Mutating a nanobody against a Eubacteriales S24/S26 peptidase domain

The starting design was a 125-residue nanobody, modelled with all three CDRs and part of its framework against a peptidase S24/S26A/S26B/S26C domain-containing protein from Eubacteriales. Structures and outcomes here all came from prediction, and real binding may differ.

Target: MCEVKKIKAAEMFPAVKEILGDGGRVWITVTGMSMYPFLREDEDCVELSPARIDTIKRGDIVLIQRVTGEYILHRVLRKEKDCFYIIGDAQRRIEGPLRAGQLIAAVTAVKRSNCRFACRNKLWKLLVAVWMNIIPLRRVIIKGLRFAARIRRAVVKPA

Starting nanobody: QVQLVESGGGLVQTGGSLRLSCAASGRDIDEYLMGWFRQAPGKEREFVSSIYWSSVRTFYANSVKGRFTISRDNAKNTVYLQMNSLKAEDTAVYYCAAIQLSLDYGPFTARVKYWGQGTQVTVSS

Predicted complex (target, then binder):
Amino acid sequence: MCEVKKIKAAEMFPAVKEILGDGGRVWITVTGMSMYPFLREDEDCVELSPARIDTIKRGDIVLIQRVTGEYILHRVLRKEKDCFYIIGDAQRRIEGPLRAGQLIAAVTAVKRSNCRFACRNKLWKLLVAVWMNIIPLRRVIIKGLRFAARIRRAVVKPA
Amino acid sequence: QVQLVESGGGLVQTGGSLRLSCAASGRDIDEYLMGWFRQAPGKEREFVSSIYWSSVRTFYANSVKGRFTISRDNAKNTVYLQMNSLKAEDTAVYYCAAIQLSLDYGPFTARVKYWGQGTQVTVSS
């Protein structure tokens, strides 16, 4: 019955970083709520692709490694000469400056409900652009989205 | 959704070689890390080797390093495990696995989402 175990990747395969360093791409499932509503925990998968600081842009979702070792999947807010800043979609706190060495990957595709789409999709980019320009309103919008989800679940009753 | 079918198991003498195959079918199989696990009688299932569809990078349990080689053929959606210099302790049921990666609170973690039926490998002395 315990055929499925959560295992740290470092014990079995040392490296999403190595795959990306060789020019490969890798899919991961989304965990955590910091990229809500654009990425949803346990529902979405994302494709990670190699990335460099000179090719990432405002609105891109990137994977970075903090100096303390944590991997964080957040959206690029802005770039400066030798650094960049990120923010989670469900957050208002900016993280940075981050250096080129902390940039691990960019998200190039998302899968939701068995449908894949590229992050260059125009509707996706439009929604991202709006979201990035309304940071002060995020709390209200997220509360509204979560309230609507609660109502929808209350309407759907188990038999 | 994803089906995994192993083949190539059997009886082999100590020091011999055997090649296992795992044919994958279904939707979006390129999203999974592919791997081999094995389970000896009375023991827990243990990791053997893994490979990703977009990379030549491979990973091995310490007990099989230098003896086993994992490989893939993306055109056939097939993963192979070449087992050389087989020992009695390699006797087990070998399972192909499709593994999901996730970013769990910082470190990457892994969970097997699909298992194959298993193929028996028996190494006799």

Numbering runs sequentially along each chain, not by an antibody scheme. Acidic CDR1 residues paired with target K111 and R116. CDR2 lay against the target helix carrying E18 and I19, and framework F37 and F47 touched target M12. CDR3 hydrogen-bonded to target T29 and T31 and rested on nearby hydrophobic side chains. Each step mutated the best design so far, called the reference, and was compared with it.

The first step was R57Y+F108I+R111E. In the binder, R57 had formed salt bridges with target E18 and D22, F108 had lain against target V16 and I28, and R111 had touched target V4. According to the prediction, the variant held the target far less well. It had no reliable pose, so the loss of positive charge and the loss of an aromatic ring were both only suspects.

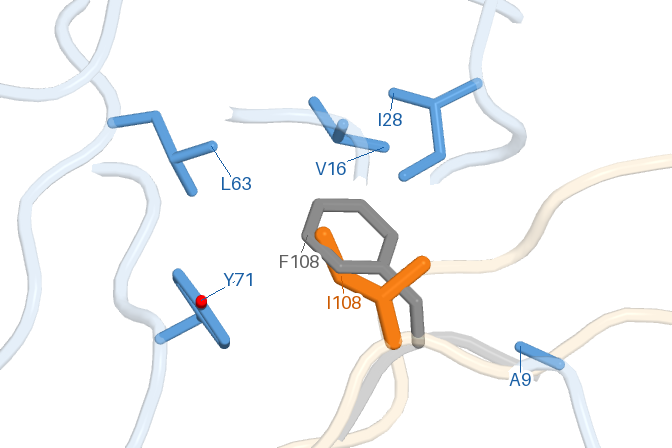
F108I beside target V16, I28 and Y71, with the old side chain gray, the new one orange and target residues blue. Throughout, dashed lines are the polar contacts of just the one model drawn; the text counts only contacts that most of the models share.

Next came E31W in CDR1, where the glutamate had rested on target W27 and paired with target K111 and R116. The variant was expected to lose affinity. Tryptophan touched the same residues without the salt bridges, and binder Y52 lost its hydrogen bond to the target W27 backbone. A bulky, uncharged ring probably suited this basic patch poorly.

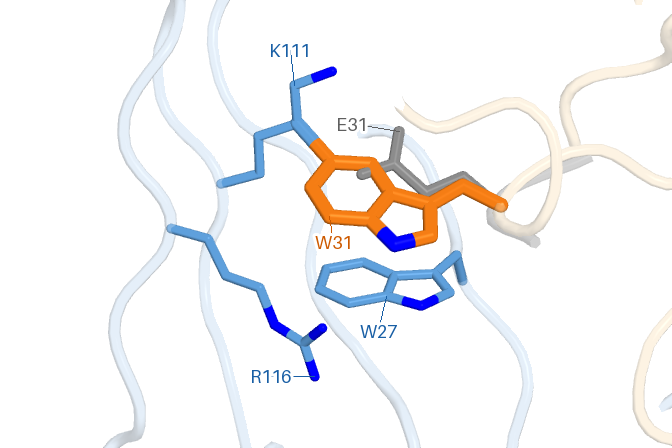
E31W with target W27, K111 and R116.

D28E+Y52F+Q100A+L101Y followed. Binder D28 had paired with target K111 and R116, and Y52 had touched target I19, V26 and W27. Q100 had leaned on target T29, while L101 had bonded to it through its backbone and touched target F13. Modelled binding was greatly diminished. The complex could not be placed with confidence, and no single mutation could be blamed.

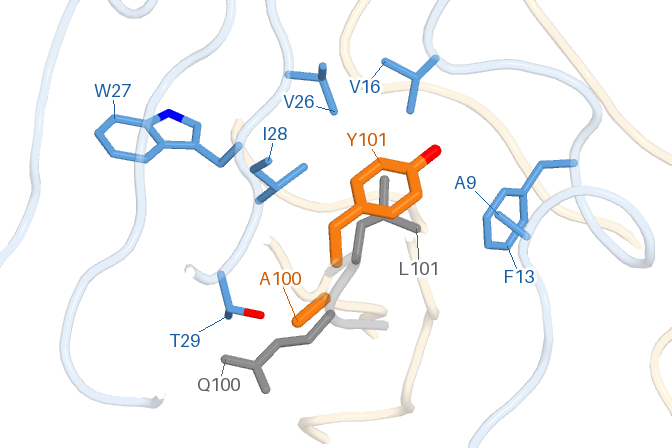
L101Y and Q100A, laid onto the earlier design's pose, near target F13, I28 and T29.

In Y52F+R57K+L103P+A110E, the CDR2 positions facing the helix changed along with binder L103, which had touched target Y71 and bonded to T31, and A110, which had touched target F13. Predicted binding deteriorated sharply. The pose shifted and the framework left target M12. K57 still paired with target E18, and P103 touched target F13 and Y71, but E110 found no stable partner. A carboxylate beside a hydrophobic surface was one plausible cause.

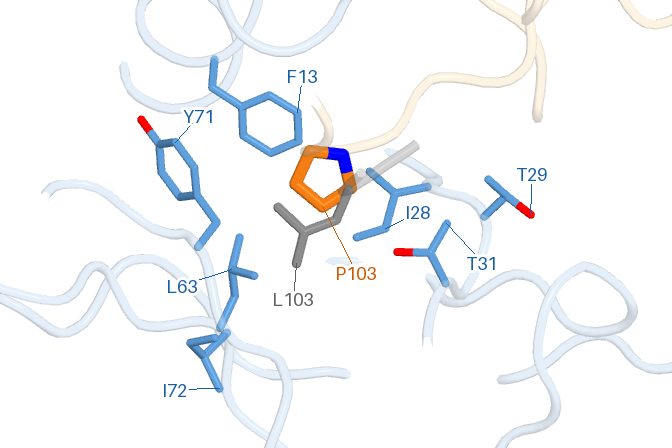
L103P with target F13, T31 and Y71.

I99Y replaced a CDR3 residue that had only grazed target M12. With it in place, computed binding stayed about level. The tyrosine settled against M12 and binder Q100 gained a hydrogen bond to target T29, but binder D28 and L33 lost packing. The gains and losses may have cancelled, and the starting design remained the reference.

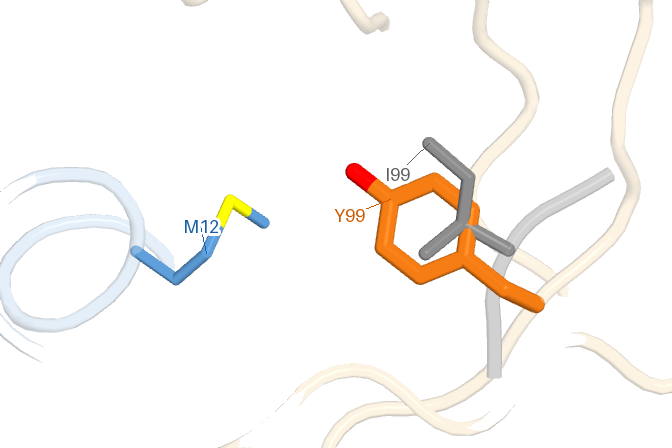
I99Y beside target M12.

The next step was D30N+Y52R+D104Y+G106S. Binder D30 had paired with target R116 and Y52 had covered target I19 and V26, while D104 had merely brushed target K6 and T31, and G106 target Y71. The predicted change in binding was a large decrease. No dependable pose emerged, though an arginine on the hydrophobic I19 surface could have contributed.

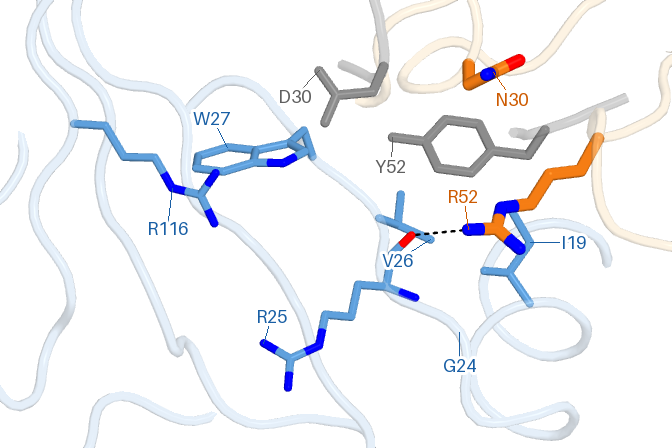
Y52R and D30N with target I19, V26 and R116.

R27T+E31V+D104H+F108L altered binder R27, which had bonded to the target N114 backbone, together with the salt-bridging E31, the peripheral D104 and F108 on target V16 and I28. By the prediction, the binder was no better or worse at holding the target, and the set was not kept. T27 scarcely reached N114, and V31 touched target W27 and K111 without ion pairs. H104 met target T31, and L108 lay on target F13 and V16. New CDR3 packing may have offset the CDR1 losses.

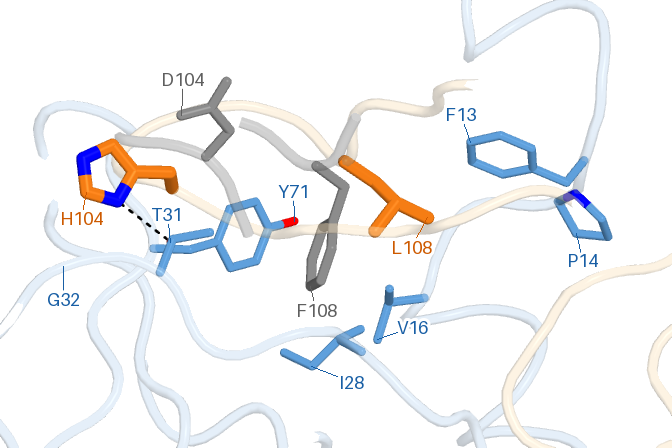
F108L and D104H with target F13, V16 and T31.

L103P+F108W+A110M was confined to CDR3, where the old residues had touched target T31 and Y71, V16 and I28, and F13, respectively. The variant was expected to gain affinity and became the reference. W108 spread across target F13, I28, L63 and Y71. P103 kept the backbone bond to T31 and touched I28, L63 and Y71, while M110 lay on target I7 and M12. The backbones of W108 and M110 also bonded to those of target A9 and I7. Fuller coverage of this hydrophobic surface probably helped, though the credit belonged to the set.

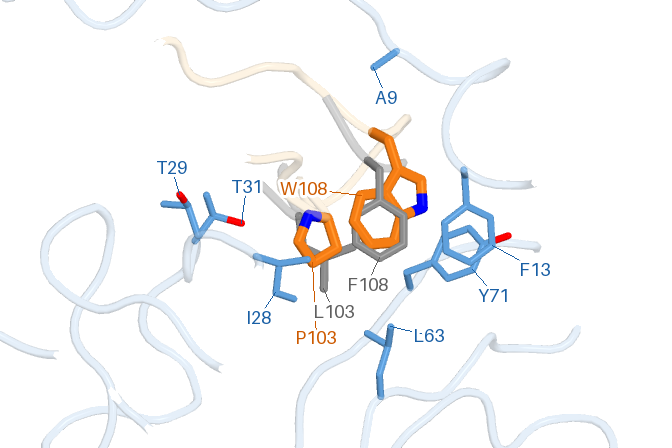
F108W and L103P among target F13, I28, L63 and Y71.

L101M+P103A+D104N+T109A came next. Binder L101 now sat on target M12 with its backbone bonded to target T29, and P103 lay on target I28, L63 and Y71. D104 and T109 were marginal contacts. Modelled binding was severely diminished. Without a trustworthy pose, a disturbance of the loop's shape was only a guess.

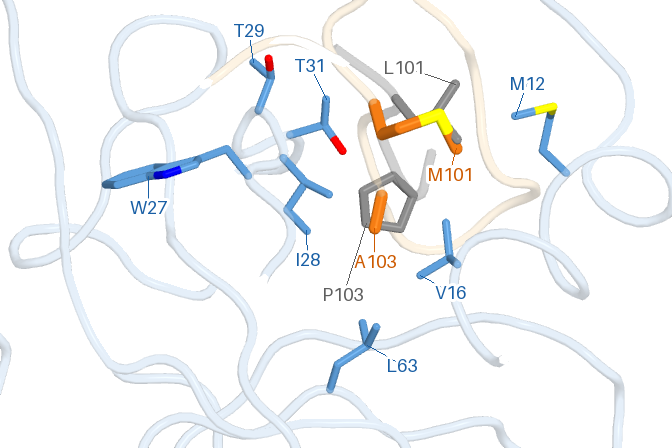
L101M and P103A with target M12, I28, T29 and L63.

Y52N+Y105K+K113W replaced binder Y52 on target I19 and V26, Y105 on target G32 and I72, and K113, which had hydrogen-bonded to target T29. Predicted binding deteriorated against the reference. W113 kept that bond and added target C2 and E43, but N52 and K105 hardly reached the target. Losing the aromatic packing probably outweighed any gain.

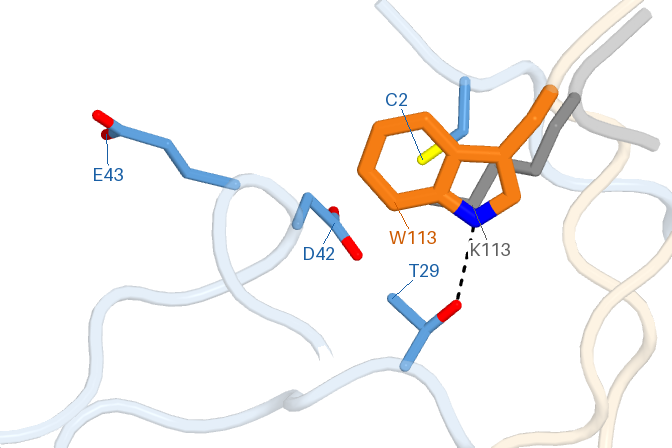
K113W with target C2, T29 and E43.

K113H then changed the same lysine on target T29 by itself. With histidine in place, computed binding rose, and this became the reference. H113 kept the hydrogen bond and touched target C2, while binder Q100 gained contact with target W27, I28 and the T29 backbone. The compact ring may have let its neighbor settle closer to the strand.

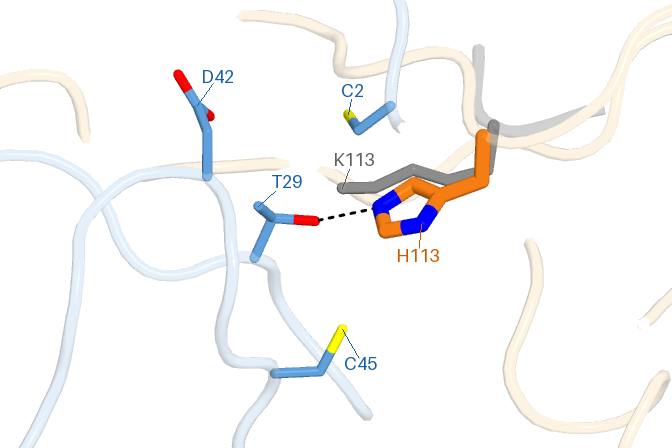
K113H with target C2, T29 and D42.

In S54T+R57I+S102A+G106Q, binder S54 had by now no lasting contact and G106 very little. R57 had paired with target E18, and S102 had hydrogen-bonded to target T31 and the T29 backbone. The predicted change in binding was a decrease. I57 still touched target A15 and E18, and A102 still touched T29, but their polar interactions were gone. T54 and Q106 added almost nothing, so the lost salt bridge was a likely cost, though not an isolated one.

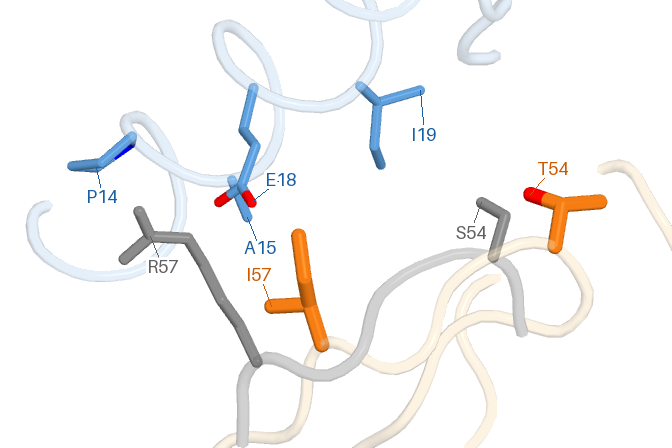
R57I and S54T near target A15, E18 and I19.

Y52F alone removed the hydroxyl from a ring that now touched only target I19. According to the prediction, the binder held the target about as well as before, and the reference stood. F52 reached target M12, A15 and V16 as well as I19. The hydroxyl seemed dispensable, but the wider contact brought no clear benefit.

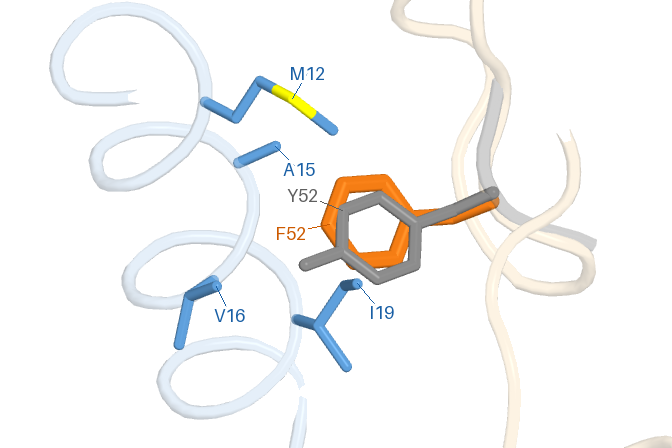
Y52F with target M12, A15, V16 and I19.

G106V+W108A+R111H followed. Binder G106 had skimmed target E70 and Y71, W108 had covered the hydrophobic patch, and R111 had touched target V4 and T29 and paired with D42. The variant was expected to lose much affinity. A108 kept the backbone bond to target A9 but, within the patch, touched only F13. V106 stayed peripheral, and H111 found other neighbors without a salt bridge. The uncovered patch and the missing charge pair were both plausible causes.

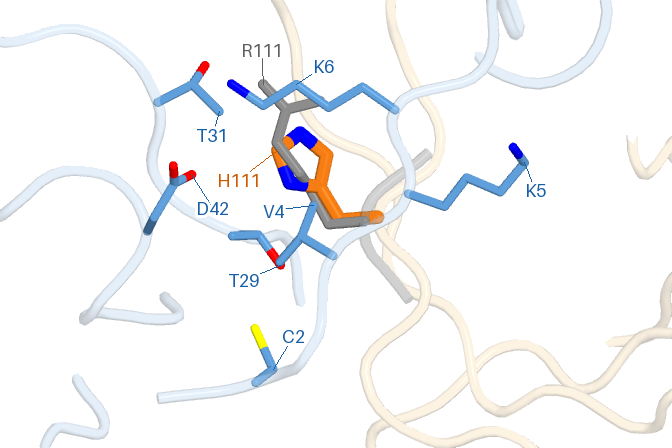
R111H with target V4, K6, T29 and D42.

I99F was examined next, at a binder position that had made no consistent target contact in this reference. Modelled binding was diminished. The phenylalanine just grazed target M12, and the contacts did not explain the loss. Neither aromatic residue tried here had helped.

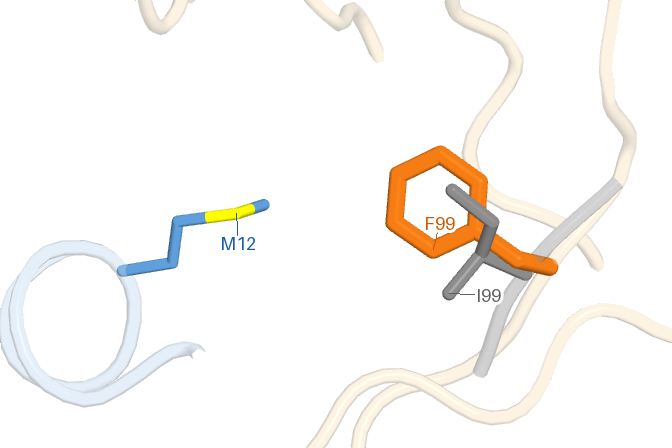
I99F beside target M12.

Y52F+S54V+S102A+P107T changed binder Y52 on target I19, the unengaged S54, S102 with its bonds to target T29 and T31, and P107, which had brushed target K8. Predicted binding improved, and the variant became the reference. F52 again spanned target M12, A15, V16 and I19, and V54 joined it on I19. A102 gave up the hydrogen bonds, T107 lay lightly by target A10 and Y71, and binder P103 left target I28 and L63. Since Y52F alone had been neutral, the gain apparently needed its companions, perhaps through better burial of I19.

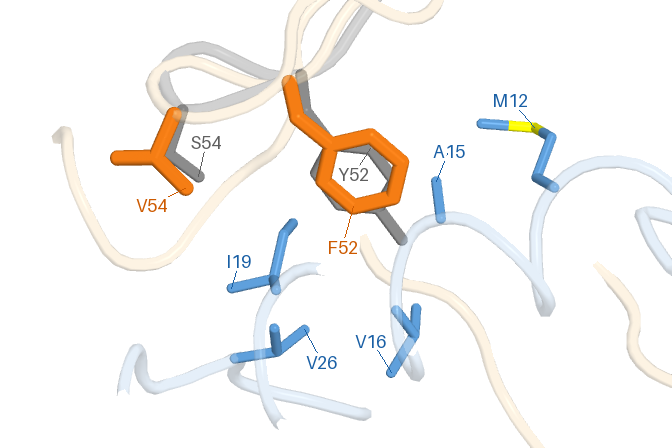
Y52F and S54V with target M12, A15, V16 and I19.

In P103L+T107S+W108S+Y114D, binder P103 had bonded to target T31 and W108 had lain across target A9, F13, I28, L63 and Y71. T107 had been marginal, as had binder Y114 beside target N114. With these mutations in place, computed binding fell steeply. L103 touched I28 and Y71, but S108 moved toward target I7 and M12, and binder Q100 lost its packing on target W27 and I28. Leucine probably could not make up for the missing indole.

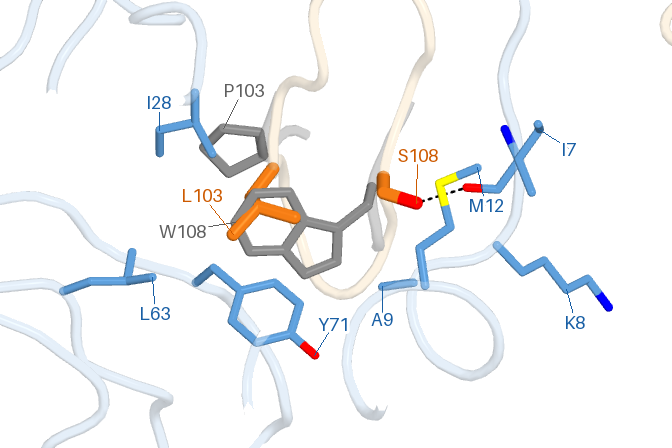
W108S and P103L with target I7, M12, I28 and Y71.

D28W+R57V+A102S+W108Y replaced binder D28, paired with target K111 and R116, and R57, paired with target E18, along with A102 on target T29 and W108 on the patch. The predicted change in binding was a large decrease. W28 and V57 made contacts but no salt bridges, and S102 regained its bond to the T29 backbone. Y108 hydrogen-bonded to target Y71 but missed I28 and L63. Lost charge pairing and thinner hydrophobic coverage probably both counted.

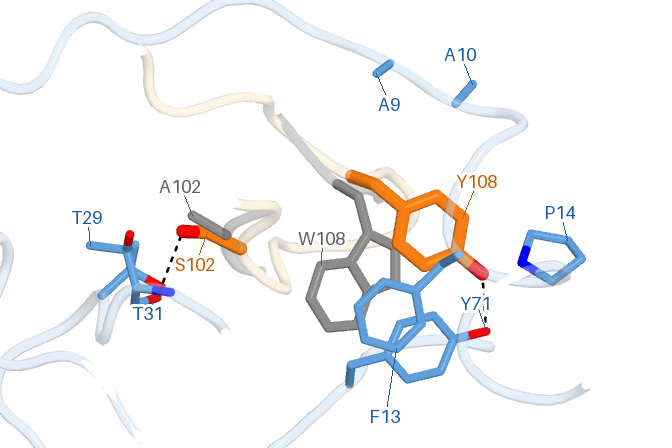
W108Y and A102S with target F13, T29 and Y71.

The best design overall carried Y52F+S54V+S102A+L103P+P107T+F108W+A110M+K113H. It was predicted to bind far better than the start, with a confidently modelled interface.

Final nanobody: QVQLVESGGGLVQTGGSLRLSCAASGRDIDEYLMGWFRQAPGKEREFVSSIFWVSVRTFYANSVKGRFTISRDNAKNTVYLQMNSLKAEDTAVYYCAAIQLAPDYGTWTMRVHYWGQGTQVTVSS

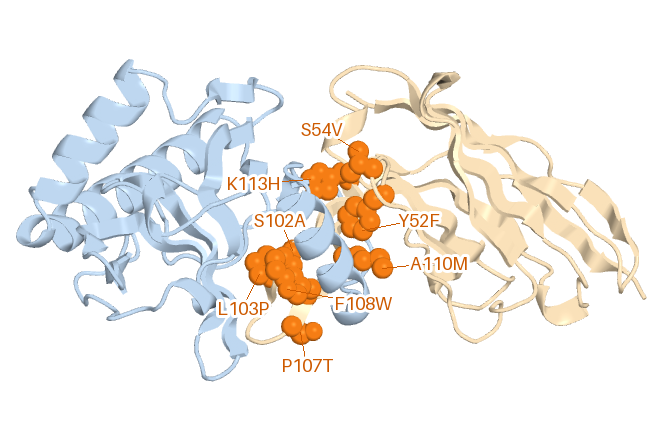
The final complex, with the target pale blue, the binder pale orange and side chains that differ from the start as orange spheres.

The predictions favored a large hydrophobic side chain at binder position 108, best of all tryptophan, covering target F13, I28, L63 and Y71. It was accompanied by proline at 103 and methionine at 110, the latter on target I7 and M12. Along the target strand, they favored keeping binder Q100 and L101 bonded to T29, with histidine at 113, the only single mutation predicted to improve binding. On the target helix, they favored nonpolar F52 and V54 in combination around I19.

Around these surfaces, the favored design kept complementary charges: binder D28 and E31 against target K111 and R116, R57 against target E18, and R111 against target E3 and D42. The predictions argued against tryptophan at binder position 31 and aromatics at 99. Less directly, because the mutations came in sets, they also argued against small residues at 108, asparagine or arginine at 52, glutamate at 110 and replacing R57.